The target is an N-acetyltransferase domain-containing protein from Gammaproteobacteria.

Target sequence: MKSNFIDKVKIEKAVIEDADALATLRTIAMQESLEAVGRFCPNRARERFLANFNPKNTKKLIIEGTLAGFYVLAEHPVHLLLDHLYIHPVFQGMNIGSFIMHKVIEIAEESGKEITLGALKKSKSNNFYLSHGFIKTHEGEFDNYYIYKIVK

Starting minibinder: MTKEELFEKAKKVLKEKGVKASEELLELIYETYKEAKKQGYSVFPIAAIAAHAYKKLKRRLAKQ

This is the structural model for those sequences.
Amino acid sequence: MKSNFIDKVKIEKAVIEDADALATLRTIAMQESLEAVGRFCPNRARERFLANFNPKNTKKLIIEGTLAGFYVLAEHPVHLLLDHLYIHPVFQGMNIGSFIMHKVIEIAEESGKEITLGALKKSKSNNFYLSHGFIKTHEGEFDNYYIYKIVK
Amino acid sequence: MTKEELFEKAKKVLKEKGVKASEELLELIYETYKEAKKQGYSVFPIAAIAAHAYKKLKRRLAKQ
């Protein structure tokens, strides 16, 4: 059974009032991955997200009036940081993440800046980023770190 | 939306996709709907809920 929602994705700037909804969506989307890393504390993870929330870097994904996901793309002098990319489980497996990744890559190519990101070591995100042309650069305690290099 | 209203909308979507609306699948759709409401979502597209519940059902049957 397949449903195509790609043409219905609206990308909107976040506002400060979105903070709680986005924190909740992140928790829903990442629950298994955070628990697999161990030491998962839902309240502390939520507190850390809220403390760092910047609506200027954050885009919401809206499908038929529903908050389906969001991503955070922070611009730095020499690179772009893809800090978050989350899709609600109900919308996963519908290529929405790939659709957004292609848009993020377009932004990087237009700006001439490389993209950096981290993914939890045991999560499916690692294969997702590798499949989109990212290269692993190093590891931390809990994360693998990746770069998308710009040609020219 | 009531359970009965959700079931009628879900049956419509499943018929359009050529999927049988078994009792087990309809209950999984309702469970997904209830979980979304608990998460603070007032509505999800019924097609998305149904597709998600169908994947869950397929996984359960594959484990039997």

All structures and outcomes here were computed, so they are predictions rather than measurements of binding.

The first variant, H52E, sharply lowered predicted affinity. In the binder's third helix, H52 had rested against target P89 and V90 and hydrogen-bonded to the P89 backbone. With glutamate, the complex could not be modelled confidently. A carboxylate cannot donate a hydrogen bond to a backbone carbonyl and is costly to bury beside nonpolar residues, which may explain the loss.

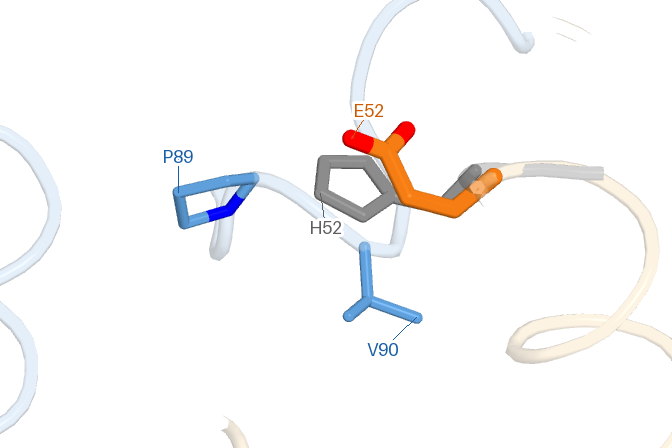
H52E beside target P89 and V90, with the old side chain gray, the new one orange and target residues blue. Throughout, dashed lines are the polar contacts of just the one model drawn; the text goes by what most predictions agree on, which may be fewer bonds.

Next door, A51E was a predicted improvement on the starting design. The alanine had only grazed the target, whereas glutamate reached M1, K2, S3 and M94 and hydrogen-bonded to both the backbone and side chain of S3. It apparently had the length and polar tip to engage the target's N-terminus. This variant became the current lead.

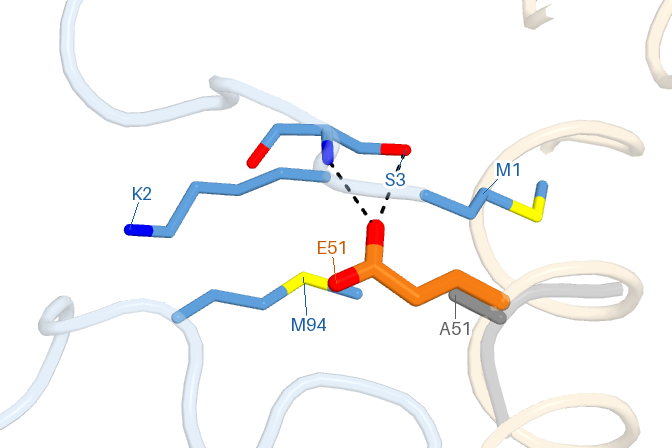
A51E with target M1, K2, S3 and M94.

K17R with V19S was expected to weaken binding. Arginine, in the first helix, kept lysine's contact with target M1 and added a hydrogen bond to S3, but the serine in the following loop largely let go of M1. Lost nonpolar packing may have outweighed the new bond, though the replacements were not tested separately.

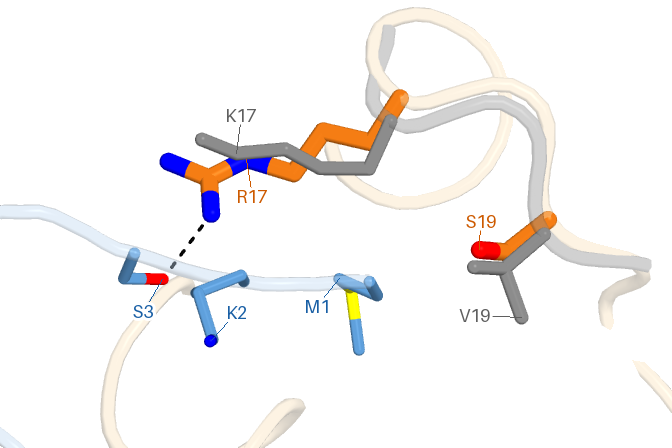
K17R and V19S near target M1, K2 and S3.

Pairing V19M with E51Y cut predicted affinity steeply. Methionine still lay against target M1, and tyrosine touched M1 and M94, but the hydrogen bonds to S3 disappeared. Binder L14 and Y54 also lost M1, suggesting that the pair disturbed the pocket around it.

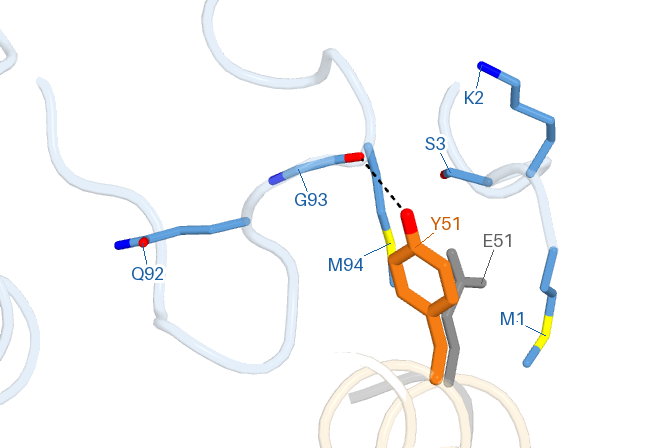
E51Y among target M1, K2, S3, Q92, G93 and M94.

Y41F with E51I was a large predicted step back from the current lead. In the loop before the third helix, phenylalanine picked up target L25 and I28 but lost T66 and, lacking a hydroxyl, the hydrogen bond to the L67 backbone. Binder V43 lost its backbone bond to T66, and isoleucine could not hydrogen-bond to S3. Polar anchors had gone at both sites, so either replacement could have been responsible.

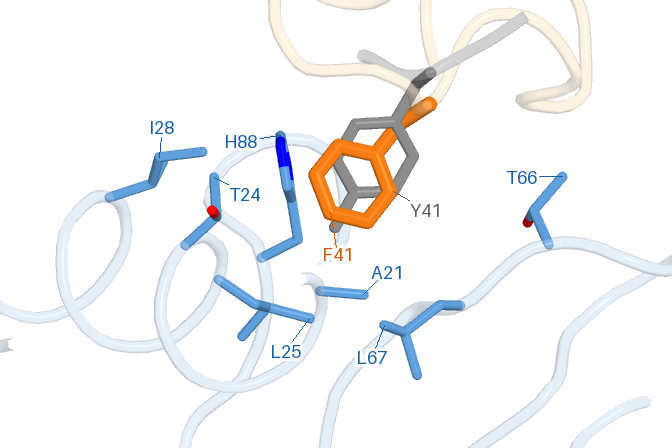
Y41F with target A21, T24, L25, I28, T66, L67 and H88.

There was reason to expect much weaker binding from A47I. This third-helix alanine had only brushed target M1, S3 and F5, yet isoleucine left no reliable model of the complex. The branched side chain probably did not fit: a lightly contacting residue need not have room to grow.

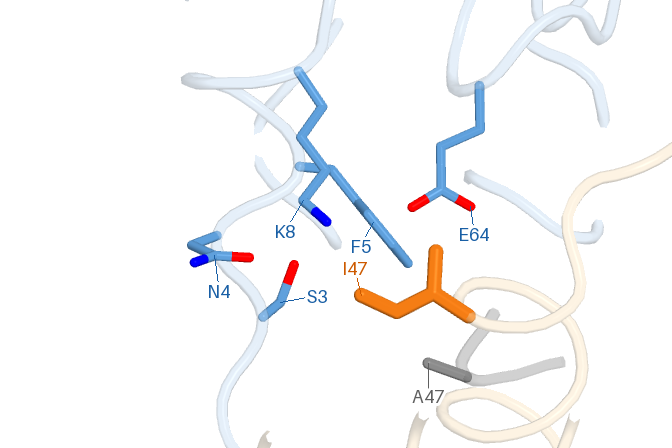
A47I near target S3, N4, F5, K8 and E64.

Combining V13P and E51K also lowered predicted affinity greatly. Lysine gave up the target's N-terminus, keeping M94 and bonding to the G93 backbone instead, while binder V19 and Y54 lost M1. Position 13 hardly touched the target either way, but proline may have distorted the first helix.

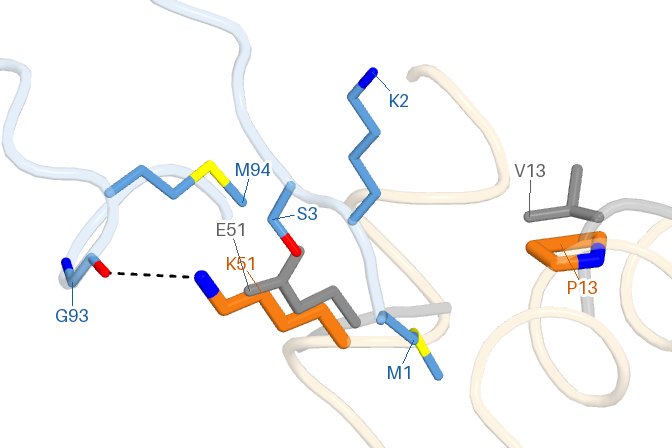
E51K and V13P with target M1, K2, S3, G93 and M94.

Q39T with F44E fell far behind the current lead in predicted binding. Q39, in the second helix, had touched target I28 and hydrogen-bonded to H88, while the loop residue F44 lay against T66, H88, V90 and F91. No confident arrangement remained. Putting a charge on that largely nonpolar patch was a plausible cause, although the shorter threonine may have contributed.

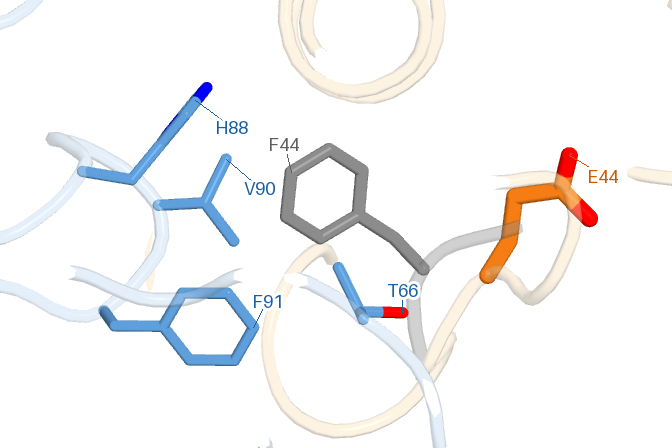
F44E beside target T66, H88, V90 and F91.

Y41W with V43N was expected to strengthen binding. Tryptophan shifted from target T66 toward the helix bearing T24, L25 and I28, while keeping H88 and the hydrogen bond to the L67 backbone. Unlike phenylalanine, it offers a hydrogen-bond donor along with a broad ring, which may suit this site. Asparagine preserved the backbone bond to T66, though binder Q39 lost its bond to H88. Both replacements entered the current lead.

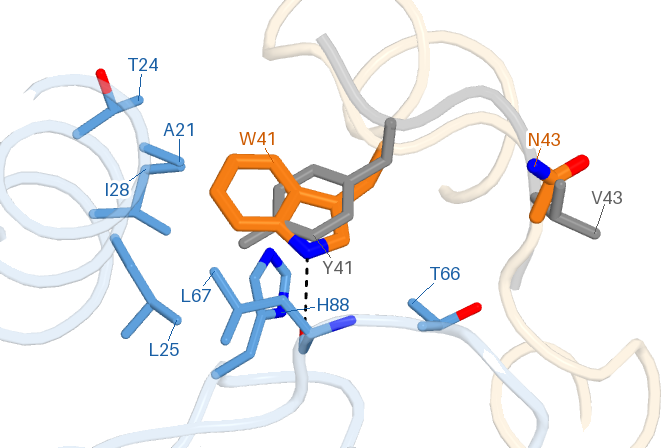
Y41W and V43N with target A21, T24, L25, I28, T66, L67 and H88.

Together, L14T and I49Y reduced predicted affinity. Threonine still touched target M1 from the first helix, and tyrosine made firmer contact with V90 from the third. Binder A50 gained M1 and Q39 recovered its bond to H88, but N43 lost its backbone bond to T66. That loss, or a less hydrophobic partner for M1, may have outweighed the gains.

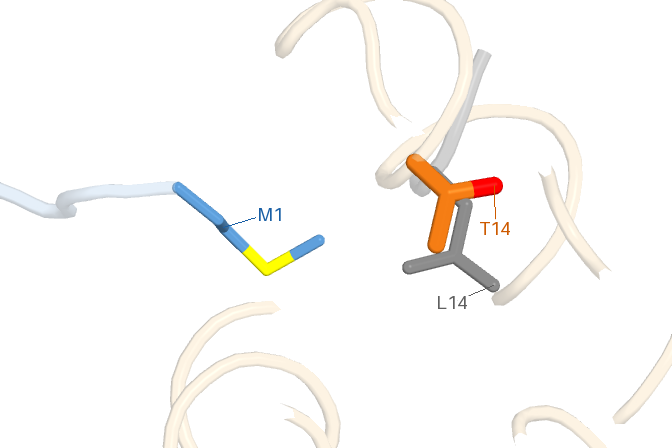
L14T beside target M1.

L14H with K17R was a major predicted regression. Histidine lost leucine's hold on target M1, while arginine kept M1 and traded a hydrogen bond to the K2 backbone for one to S3. Position 14 seemed to favor a nonpolar side chain, but K17R had now appeared in two weaker variants and could share the blame.

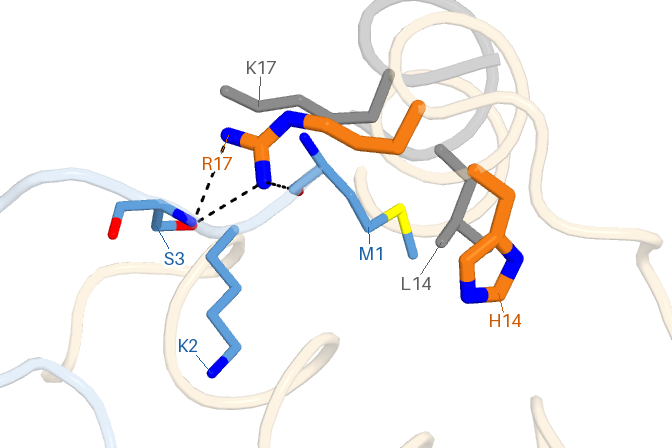
K17R and L14H near target M1, K2 and S3.

On its own, E51L was expected to make binding weaker. Leucine retained target M1 and M94 but lost K2 and all contact with S3. This isolated replacement was good evidence that glutamate's polar tip contributed something nonpolar bulk could not, consistent with the earlier variants at this position.

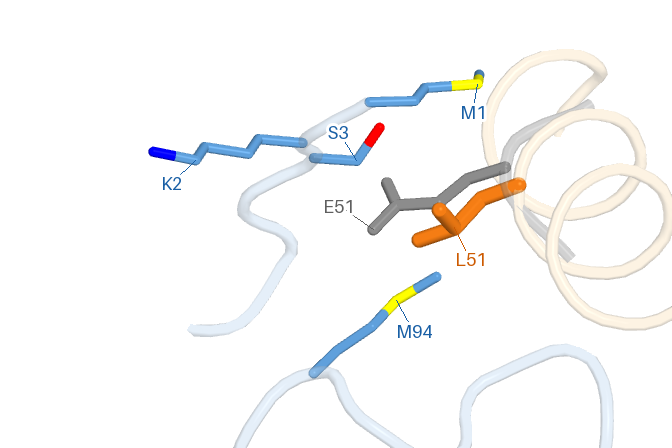
E51L with target M1, K2, S3 and M94.

R60L left predicted affinity about the same. Neither side chain, near the end of the third helix, made lasting contact with the target, which probably explains why removing the charge mattered little. It was not kept.

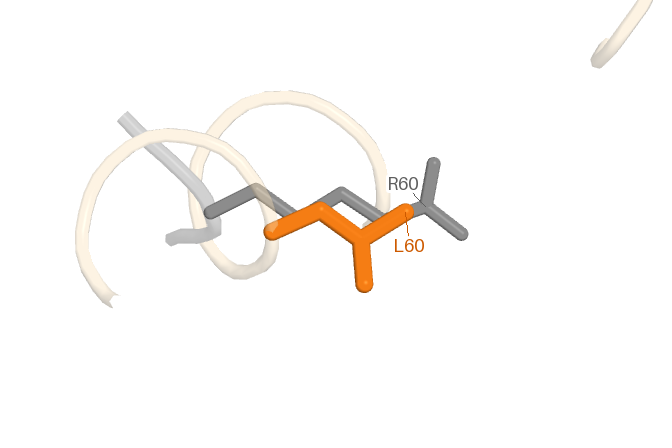
R60L, with no target residue close enough to draw.

E35K with F44M improved on the current lead in predicted binding, and both were carried forward. Position 35, in the second helix, stayed clear of the target, and methionine met T66, H88, V90 and F91 just as phenylalanine had. The contacts did not explain the gain. A flexible side chain might have fitted better, or the charge reversal might have helped indirectly.

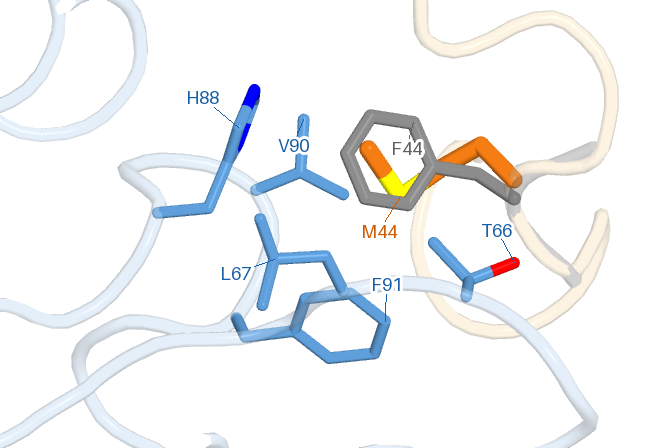
F44M with target T66, L67, H88, V90 and F91.

S42G was expected to bind neither more nor less strongly. This loop position had no persistent target contact before or after. Nearby, binder P45 picked up target T66 without evident benefit, and the serine stayed.

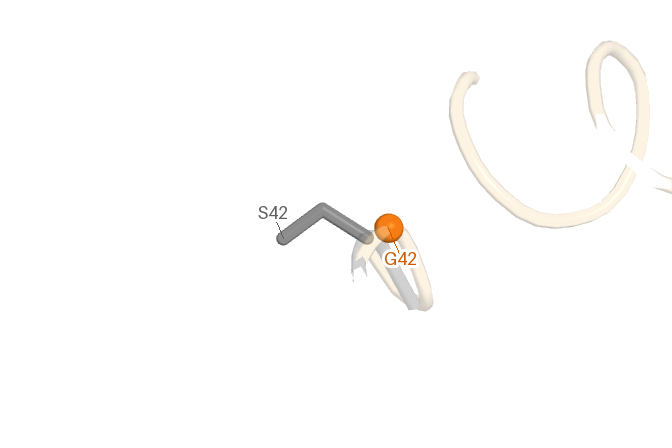
S42G, with no target residue within drawing range.

A48F with Y54M, both in the third helix, brought predicted affinity down. Phenylalanine kept target F5 and F91 and added K8, I63 and M94, while binder P45 gained T66. However, methionine lost the tyrosine's contact with M1, binder L14 and K17 also released M1, and K17 lost its bond to K2. A looser grip on the N-terminus seemed to cost more than the extra packing returned.

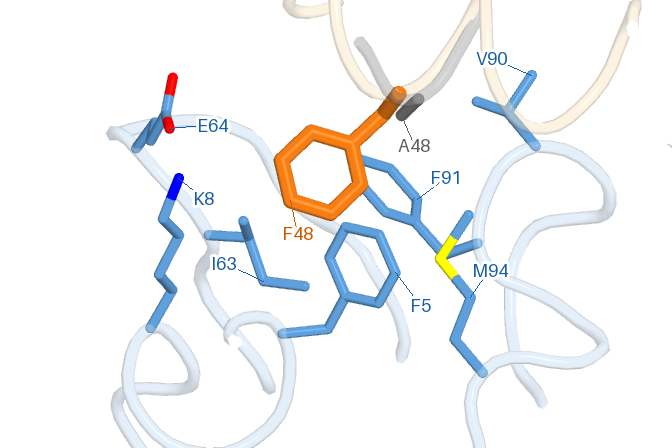
A48F among target F5, K8, I63, E64, V90, F91 and M94.

V13I with K55R was roughly level with the current lead in predicted binding and was not adopted. Isoleucine, like valine, only skimmed target M1. From the third helix, arginine kept lysine's hydrogen bond to the G93 backbone, settled against that residue and added a bond to the Q92 backbone. Binder P45 gained T66 while E51 lost M1, so the changes may have balanced out.

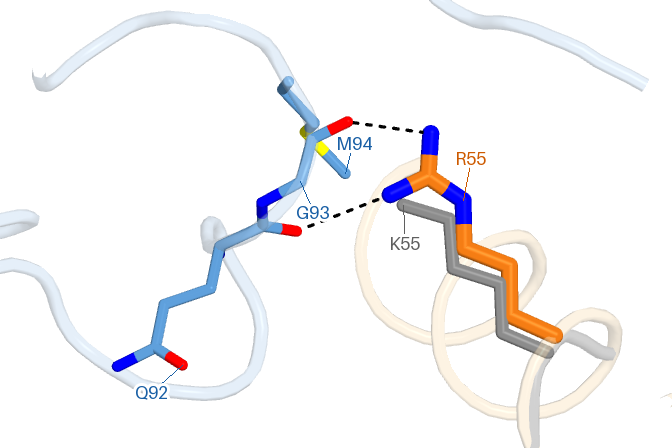
K55R beside target Q92, G93 and M94.

V13I with L57Y was likewise expected to leave binding essentially unchanged, and was set aside. Position 13 remained marginal, and position 57, in the third helix, never engaged the target steadily. Again binder P45 gained target T66 and E51 lost M1, with no clear net effect.

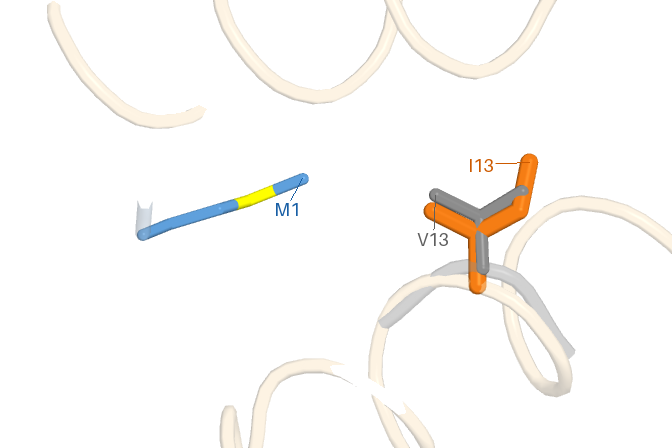
V13I near target M1.

The best design overall carried E35K, Y41W, V43N, F44M and A51E. It had a confidently modelled interface and was predicted to bind far better than the start.

Final minibinder: MTKEELFEKAKKVLKEKGVKASEELLELIYETYKKAKKQGWSNMPIAAIAEHAYKKLKRRLAKQ

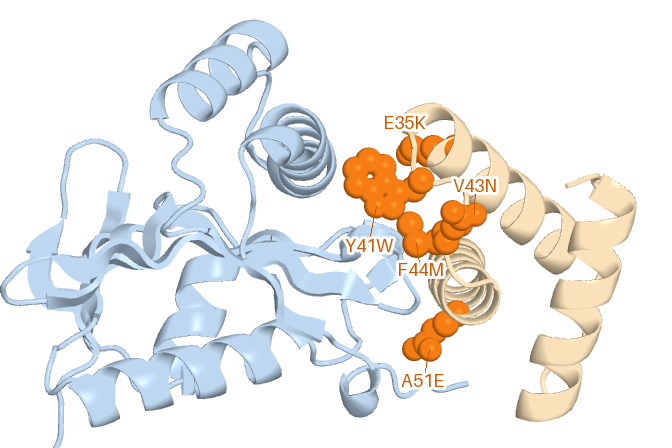
The final complex, with the target pale blue, the binder pale orange and side chains that differ from the start shown as orange spheres.

The predictions favor a binder that holds the target's N-terminus closely. Binder L14, V19, Y54 and K17 surround target M1 with nonpolar surface, and glutamate at 51 hydrogen-bonds to S3. Leucine there was less favorable, as was every pair that replaced the glutamate.

Across the rest of the interface, they favor a large aromatic with a hydrogen-bond donor at binder position 41, facing target T24, L25, I28 and L67, and a backbone bond from position 43 to T66. Position 44 suits a hydrophobic side chain against V90 and F91, with P45 and A48 covering F5 and F91. Histidine at 52 serves the P89 backbone, and lysine or arginine at 55 reaches that of G93.

The predictions argue against bulk at binder position 47, acidic side chains facing target V90, and extra packing bought at the expense of M1 or the anchoring hydrogen bonds. The replacements tried at binder positions 42, 57 and 60, which made no steady target contact, offered little either way.